# Design review: a nanobody against a RelE/ParE family toxin

The target was a RelE/ParE family toxin from a type II toxin-antitoxin system of a Poribacteria bacterium.

Target sequence: MAQARVVFYRERSGQVPIQKWLEDLPKQHRRKCQLAIENLQKVGHRLKHPHVHRLTDGIYELRTRFGTNQYRILYFWYGSTIAVLTHGIAKKSSAVPQNEVQRARRRKRDFEQNPSLHTQEIG

Starting nanobody (VHH) sequence: QVQLQESGGGLVQAGGSLRLSCTYSGQNLLILRMGWFRQAPGKERETVATIGLLSSRPQYADAVKGRFTISRDNAKDTVYLEMNSLKPEDTAVYYCASATARRLGTTFDNWGQGTQVTVSS

Backbone model:
């Protein structure tokens, strides 16, 4: 099975929300998030519950944790092989807040309108 | 700051193999790409191989394709260069470098001190 290509969403400004979020995490927590992203790259669309969860409108959450901290990375697919990571969340309740889901939906629309502008290669 | 330490260099006969290692530490930023570069006496430093954050998109200089393999183990904060079928023209000081730039293209902005690889004929 082909691996997924993982990219980070880049804002029009050039900022990369998922990158900043990861850098702000303690090292061990960032390591756990990186492992989850590596797993998404390796497994692609075959990655299933409990590691991912489908939200709405093609938005998915990639799930991981460190200790009592539960982390979610929102992403969407572009075409069949590209996973675009929009941003990360430290979950404080039982569900991803609706405003964060809406943020991911807006980023998906922006990306689809101009993928090259909104792509941050991580390789 | 990212601190880089190379190891694994040495003297080897043509046709032989070496494995270089580079351990990185001391930085809280994501390292987007790692790379191996080399410089022979009197020559400009050249790219040997580079690799992305998730061991993605390995890239190789034409002179080393099929003989060298770059890999990255984020759990050990280490990047490797497996060098096989070594030739005398591979003799150089090999440098590990990292790129952490966020807005503009990839610029390798942290460098190790280098490790000597000598391939005898």
């Amino acid at each position: 099975m082909a691996q997924a290509r993982v990219v980070f969403y880049r804002e029009r400004s050039g900022q990369v929300p998922i990158q900043k979020w990861l850098e702000d995490l303690p090292k061990q927590h960032r390591r756990k998030c990186q492992l989850a992203i590596e797993n998404l790259q390796k497994v692609g669309h075959r990655l299933k519950h409990p590691h991912v969860h489908r939200l709405t409108d093609g938005i998915y959450e990639l799930r991981t944790r460190f200790g009592t901290n539960q982390y979610r990375i929102l992403y969407f697919w572009y075409g069949s092989t590209i996973a675009v990571l929009t941003h990360g969340i430290a979950k404080k309740s039982s569900a991803v807040p609706q405003n964060e889901v809406q943020r991911a939906r807006r980023r998906k629309r922006d990306f689809e309108q101009n993928p090259s502008l909104h792509t941050q290669e991580i390789g | 700051q990212v601190q880089l330490q190379e190891s694994g260099g040495g003297l080897v006969q043509a046709g032989g193999s070496l494995r270089l290692s580079c351990t990185y530490s001391g930085q809280n930023l994501l390292i987007l790409r790692m790379g191996w570069f080399r410089q022979a006496p009197g020559k400009e430093r050249e790219t040997v191989a580079t690799i992305g954050l998730l061991s993605s998109r390995p890239q190789y200089a034409d002179a080393v394709k099929g003989r060298f393999t770059i890999s990255r183990d984020n759990a050990k904060d280490t990047v490797y260069l497996e060098m096989n079928s070594l030739k005398p023209e591979d003799t150089a000081v090999y440098y590990c470098a990292s790129a952490t730039a966020r807005r503009l293209g990839t610029t390798f902005d942290n460098w190790g001190q280098g490790t000597q690889v000598t391939v005898s004929s």

The site spanned the target's helical residues from Q19 to Q41, the strand residue F8, a loop from R10 to V16, and the C-terminal tail from Q120 to G123. Both chains were numbered sequentially, without an antibody numbering scheme. All structures and binding outcomes here were in silico predictions, not measurements.

In the starting design, the binder's L30 in CDR1 lay against target F8, Q19, L22 and E23. CDR2 reached target I37, E38, Q41 and the tail, while R102 in CDR3 formed a salt bridge with target E23. From the framework, N74 hydrogen-bonded to target E38 and D77 paired with target K27.

## 1. L30Y+L32G

Carrying L30Y+L32G in CDR1, the binder was predicted to attach less firmly, so the starting design was kept. L30 had made both side-chain contacts and a backbone hydrogen bond to target E23, while L32 had grazed target Q19, Q120 and I122. The variant could not be placed reliably on the target. Tyrosine may have been too bulky, or glycine may have loosened the loop.

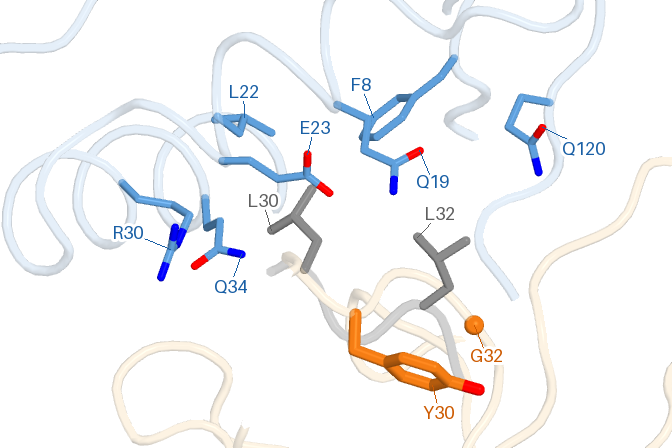
L30Y+L32G is shown with old side chains in gray, new ones in orange, and target F8, Q19, L22, E23, R30, Q34 and Q120 in blue. Each close-up shows one of several predicted models, with close polar atoms joined by dashes; some don't hold up in repeat predictions, and the text doesn't count them.

## 2. L29V+S56G

With L29V+S56G introduced, predicted binding improved, and this became the best design so far. In CDR1, V29 brushed target E23 as leucine had. In CDR2, G56 gave up serine's faint contacts with target Q41, I122 and G123. The neighbouring S55 gained a hydrogen bond to the target's G123 backbone, although binder R33, L53 and L54 lost some contacts. Glycine may have let CDR2 settle differently, but neither change was tested alone.

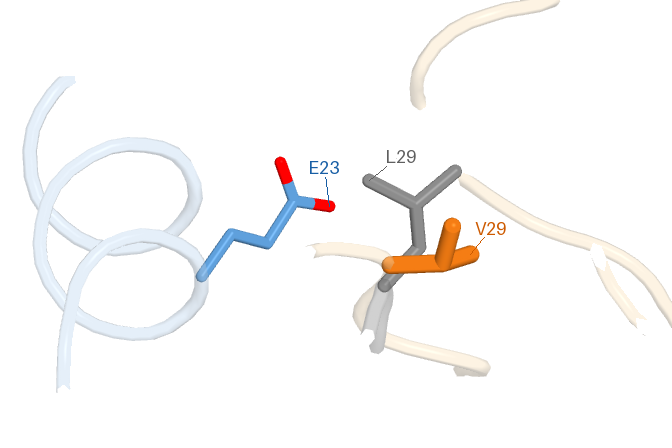
L29V is shown beside target E23.

## 3. L30Q+L32N

The L30Q+L32N variant was expected to bind far less tightly than the best design so far and was dropped. L30 had rested on target F8, Q19 and E23, and L32 on target I122. With polar amides at both CDR1 positions, no dependable binding arrangement emerged, suggesting that at least one of the leucines supplied important nonpolar contact.

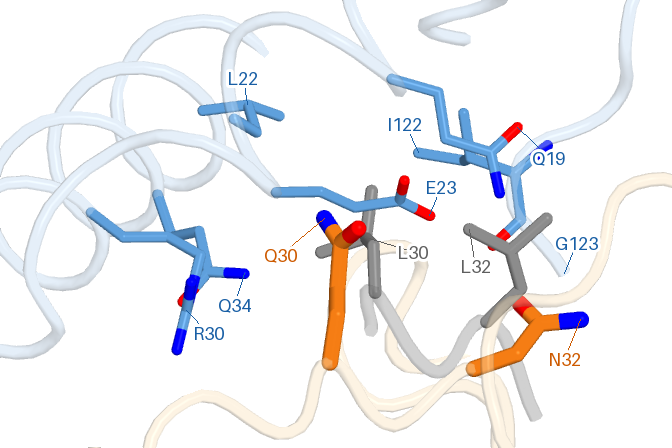
L30Q+L32N is shown with target Q19, L22, E23, R30, Q34, I122 and G123.

## 4. R33A+A101L

For R33A+A101L, the computed strength of binding shrank, and neither change was kept. In CDR1, alanine lost arginine's marginal contact with target G123. In CDR3, L101 retained alanine's contacts with target Q19 and Q120 and also reached V16. These contacts did not readily explain the decline.

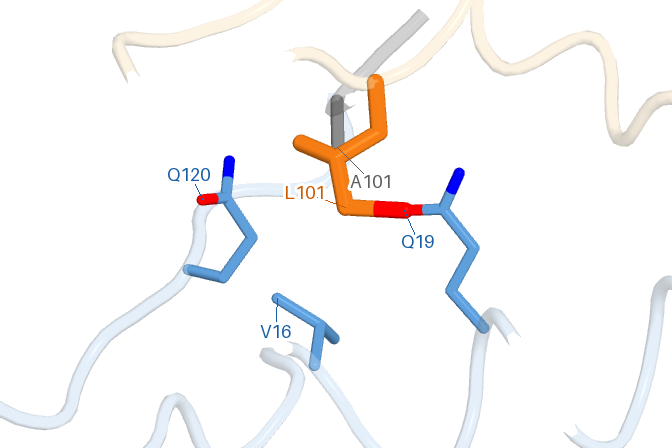
A101L is shown with target V16, Q19 and Q120.

## 5. L54F+L104R

With L54F+L104R built in, the binder was modelled as a tighter partner and became the best design so far. In CDR2, F54 kept leucine's contacts with target Q34 and I122 and added I37, though the backbone hydrogen bond to target Q41 disappeared. In CDR3, R104 skimmed target R10 and L117, where leucine had made no lasting contact. The aromatic ring plausibly filled the nonpolar space between helix and tail better, but its contribution was not isolated.

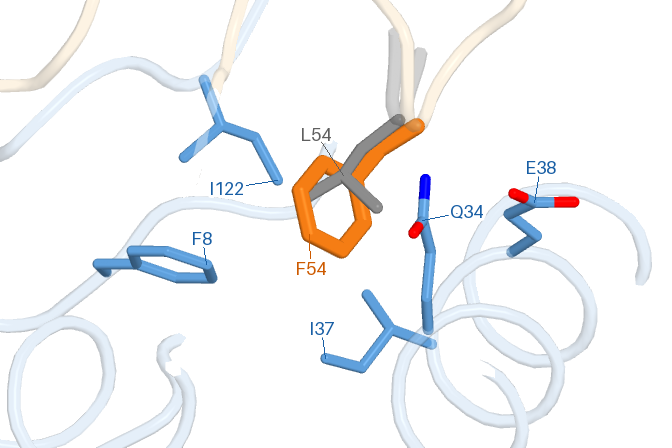
L54F is shown among target F8, Q34, I37, E38 and I122.

## 6. L30I+L53H

Carrying L30I+L53H, the binder was predicted to attach far less firmly, and the pair was discarded. In CDR1, I30 still met target Q19, L22 and E23 and added R30, but lost target F8 and the backbone hydrogen bond to E23. In CDR2, H53 stayed at the fringe of target Q34 and E38, as leucine had. Isoleucine branches closer to the backbone and may have fitted poorly, although a cost from histidine could not be excluded.

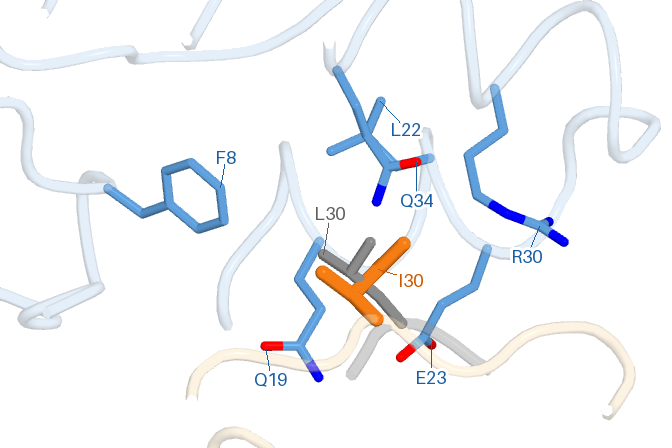
L30I is shown with target F8, Q19, L22, E23, R30 and Q34.

## 7. L32F+G52T

When L32F+G52T was introduced, predicted binding weakened sharply, and the variant was set aside. In CDR1, F32 added target F8 to the existing contact with I122. In CDR2, T52 pressed against target G123, which glycine had scarcely reached. The binder's N74 gained a backbone hydrogen bond to target R31, but S55 lost its bond to target G123. The added bulk may have disturbed the seating of the tail.

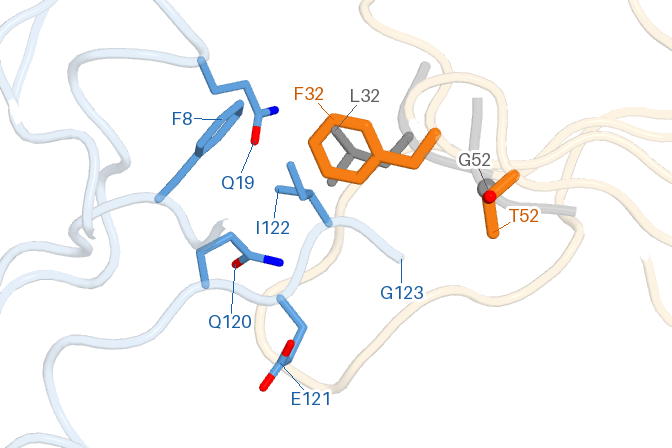
L32F+G52T is shown with target F8, Q19 and Q120 to G123.

## 8. G105T

Taken alone, G105T was expected to leave binding about as tight as in the best design so far, and it was not adopted. This CDR3 glycine had only grazed target R10 and Q120, and threonine made no consistent contact, as would suit a peripheral position.

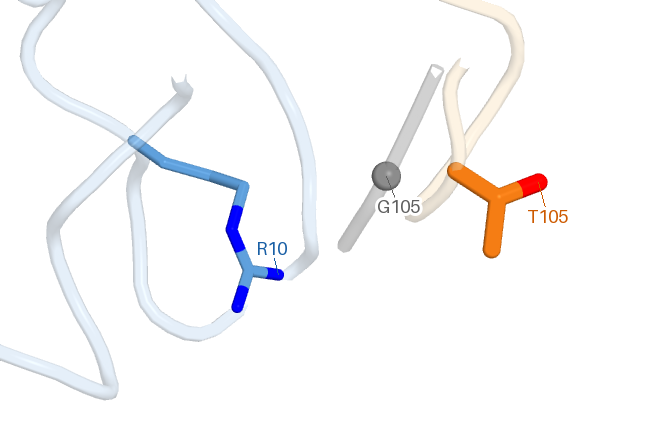
G105T is shown with target R10.

## 9. V29P

For V29P, the computed strength of binding stayed about the same, so valine remained. Both residues made only glancing contact with target E23. Elsewhere in CDR1, N28 gained contact with target E23 while L30 lost target F8, shifts that may have offset each other.

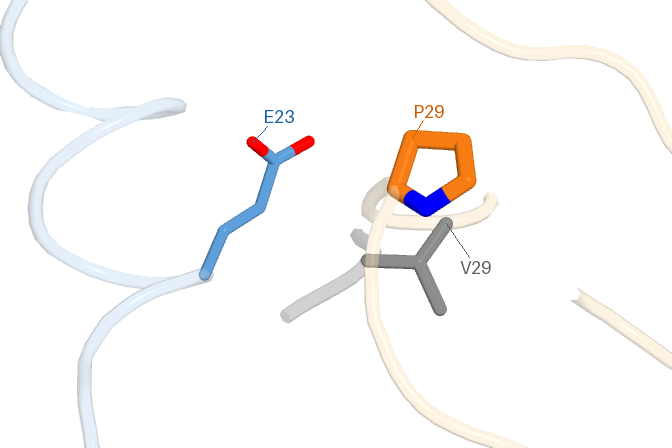
V29P is shown beside target E23.

## 10. R33L

With R33L engineered in, the binder was a tighter predicted partner and became the best design so far. Leucine, like arginine, only brushed target I122 and G123 from CDR1. The gains lay elsewhere: binder R57 hydrogen-bonded to the target's G123 backbone, and binder T100 to target Q19. A medium-sized nonpolar residue may have helped the adjacent loops settle. Removing arginine had not been enough in the earlier variant that paired alanine here with A101L.

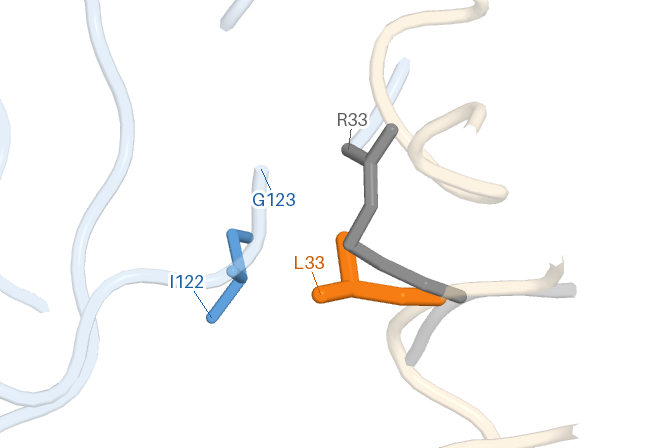
R33L is shown with target I122 and G123.

## 11. A101L+T106I

Carrying A101L+T106I in CDR3, the binder was predicted to attach with about equal firmness, and the pair was not retained. L101 added contact with target V16 but lacked alanine's backbone hydrogen bond to Q19. I106 exchanged threonine's hydrogen bond to target Q120 for contact with I122.

Binder L33 also gained target G123, while F54 lost target F8, and binder L30 and R57 lost their hydrogen bonds. New nonpolar contact appeared roughly to balance these losses.

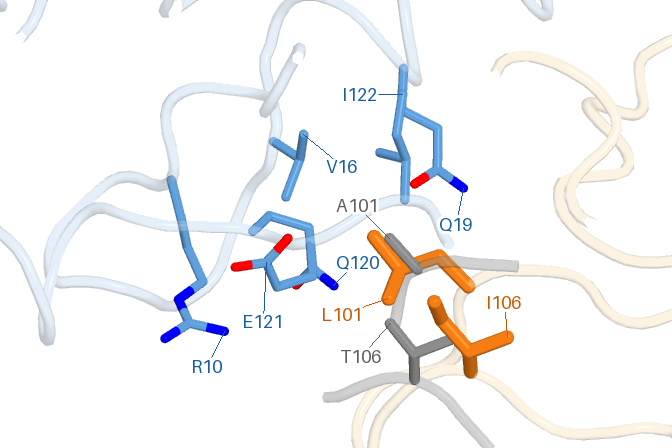
A101L+T106I is shown with target R10, V16, Q19, Q120, E121 and I122.

## 12. L32Y+A101L

With L32Y+A101L introduced, modelled binding weakened greatly, and the variant was rejected. Y32 stayed against target I122, while L101 reached target F8 and lost the backbone hydrogen bond to Q19. Binder L30 lost target F8, and binder R57 and T100 lost their hydrogen bonds, although framework R72 gained a salt bridge with target E38. Since A101L had been tolerated alongside T106I, crowding by tyrosine was the likelier, though unproven, cause.

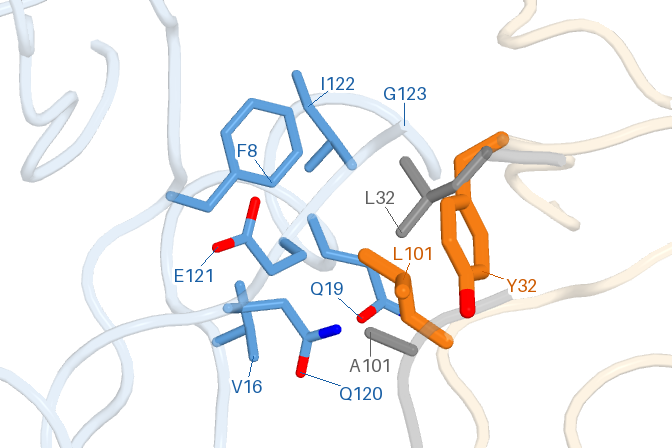
L32Y+A101L is shown with target F8, V16, Q19 and Q120 to G123.

## 13. S55T+T106I

The S55T+T106I variant was expected to bind less tightly than the best design so far and was not kept. In CDR2, T55 preserved serine's hydrogen bond to target G123, added a backbone bond to target Q41, and lay against Q41, I122 and G123. I106 traded the bond to target Q120 for contact with E121 and I122.

Binder L33, L53 and R72 also gained contacts, but R102 lost its backbone hydrogen bond to target R10. The lost CDR3 bonds may have outweighed the gains.

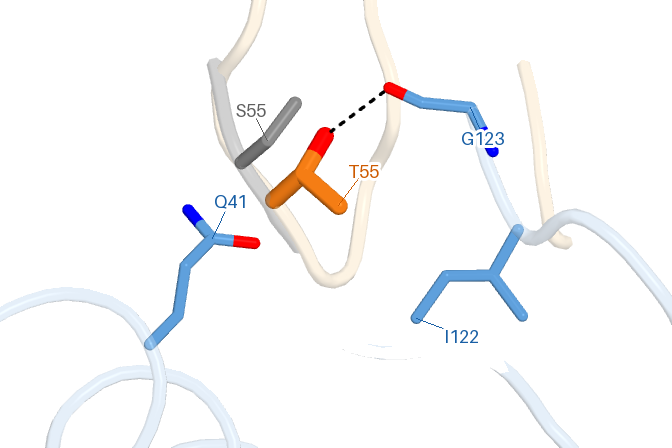
S55T is shown with target Q41, I122 and G123.

## 14. S55T+A101L

For S55T+A101L, predicted binding strength fell, leaving the best design so far unchanged. T55 again added contacts with target Q41 and the tail, and L101 reached target V16 while keeping the backbone bond to Q19. Binder L53 and R72 gained polar contacts with target Q34 and E38, respectively. However, binder L30 and F54 both lost target F8, and L30 lost its bond to target E23. The larger side chains may have gained local contact at the expense of the central fit.

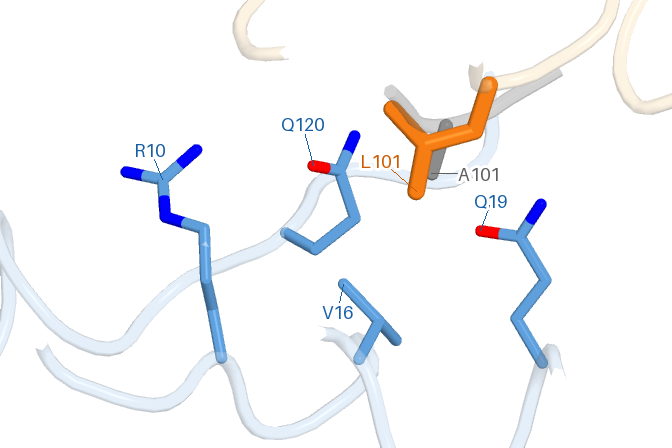
A101L is shown with target R10, V16, Q19 and Q120.

## 15. L32Y+S55T

With L32Y+S55T built in, the binder was modelled as a far looser partner, and the pair was dropped. Y32 kept contact with target I122, while T55 met target Q41 and I122 but lost the hydrogen bond to G123. Binder L30 lost target F8, and binder N74 and T100 lost their hydrogen bonds.

Binder F54 gained target L22 and R72 paired with target E38, but binder R104 came close to the like-charged target R10. As in variant 12, the pattern suggested that a ring at position 32 shifted the interface unfavourably.

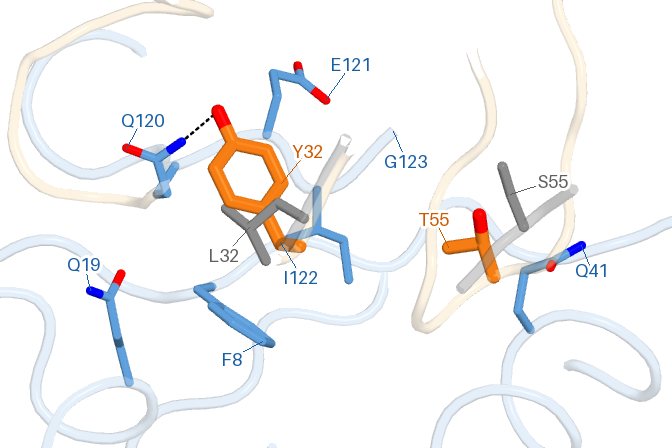
L32Y+S55T is shown with target F8, Q19, Q41 and Q120 to G123.

## 16. L33N+T106Y

Carrying L33N+T106Y, the binder was predicted to attach less firmly, and neither change was adopted. N33 replaced leucine's light contact with a hydrogen bond to the target's I122 backbone. Y106 leaned on target E121 and gave up the bond to Q120, which the binder's G105 backbone picked up. Binder T100 and R102 lost their bonds to target Q19 and R10, so either change may have unsettled CDR3.

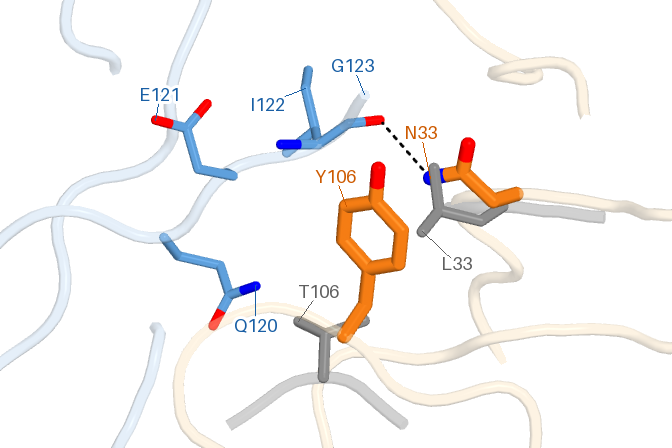
L33N+T106Y is shown with target Q120, E121, I122 and G123.

## The final design

The overall best was variant 10, carrying L29V+R33L+L54F+S56G+L104R. It was predicted to bind far better than the starting design, and its interface was modelled with confidence.

Final sequence: QVQLQESGGGLVQAGGSLRLSCTYSGQNVLILLMGWFRQAPGKERETVATIGLFSGRPQYADAVKGRFTISRDNAKDTVYLEMNSLKPEDTAVYYCASATARRRGTTFDNWGQGTQVTVSS

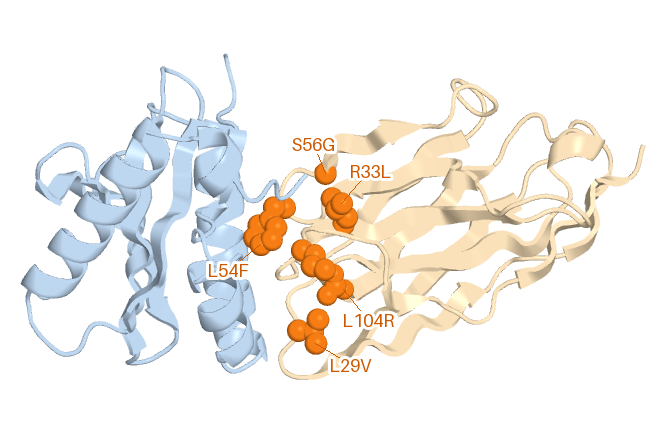
The final complex is shown with the target in pale blue, the binder in pale orange, and side chains that differ from the start as orange spheres.

## What this target wants from a binder

The predictions favoured a nonpolar centre of closely matched shape. Binder L30 lay against target F8, Q19, L22, E23 and R30, and binder L32 against target I122. The binder's aromatic F54 spanned target F8, Q34, I37 and I122. Leucine was also preferred at binder position 33, the only improvement traced to a single change.

Around that centre, the favoured design held a rim of polar contacts. The binder's small S55 and long R57, flanking G56, hydrogen-bonded to the target's G123 backbone. In CDR3, T100 and the A101 backbone bonded to target Q19, the R102 and R103 backbones to target R10, and T106 to target Q120. Framework N74 and D77 engaged target E38 and K27.

The predictions argued against replacing binder L30 or L32, or enlarging S55 to threonine. Every such variant fared worse, though each carried a second change. Binder positions 29 and 105 tolerated proline and threonine, respectively, and no variant with more bulk at 101 or 106 improved. Extra contacts were a poor guide on their own: the predictions favoured keeping the central fit and the surrounding hydrogen bonds intact together.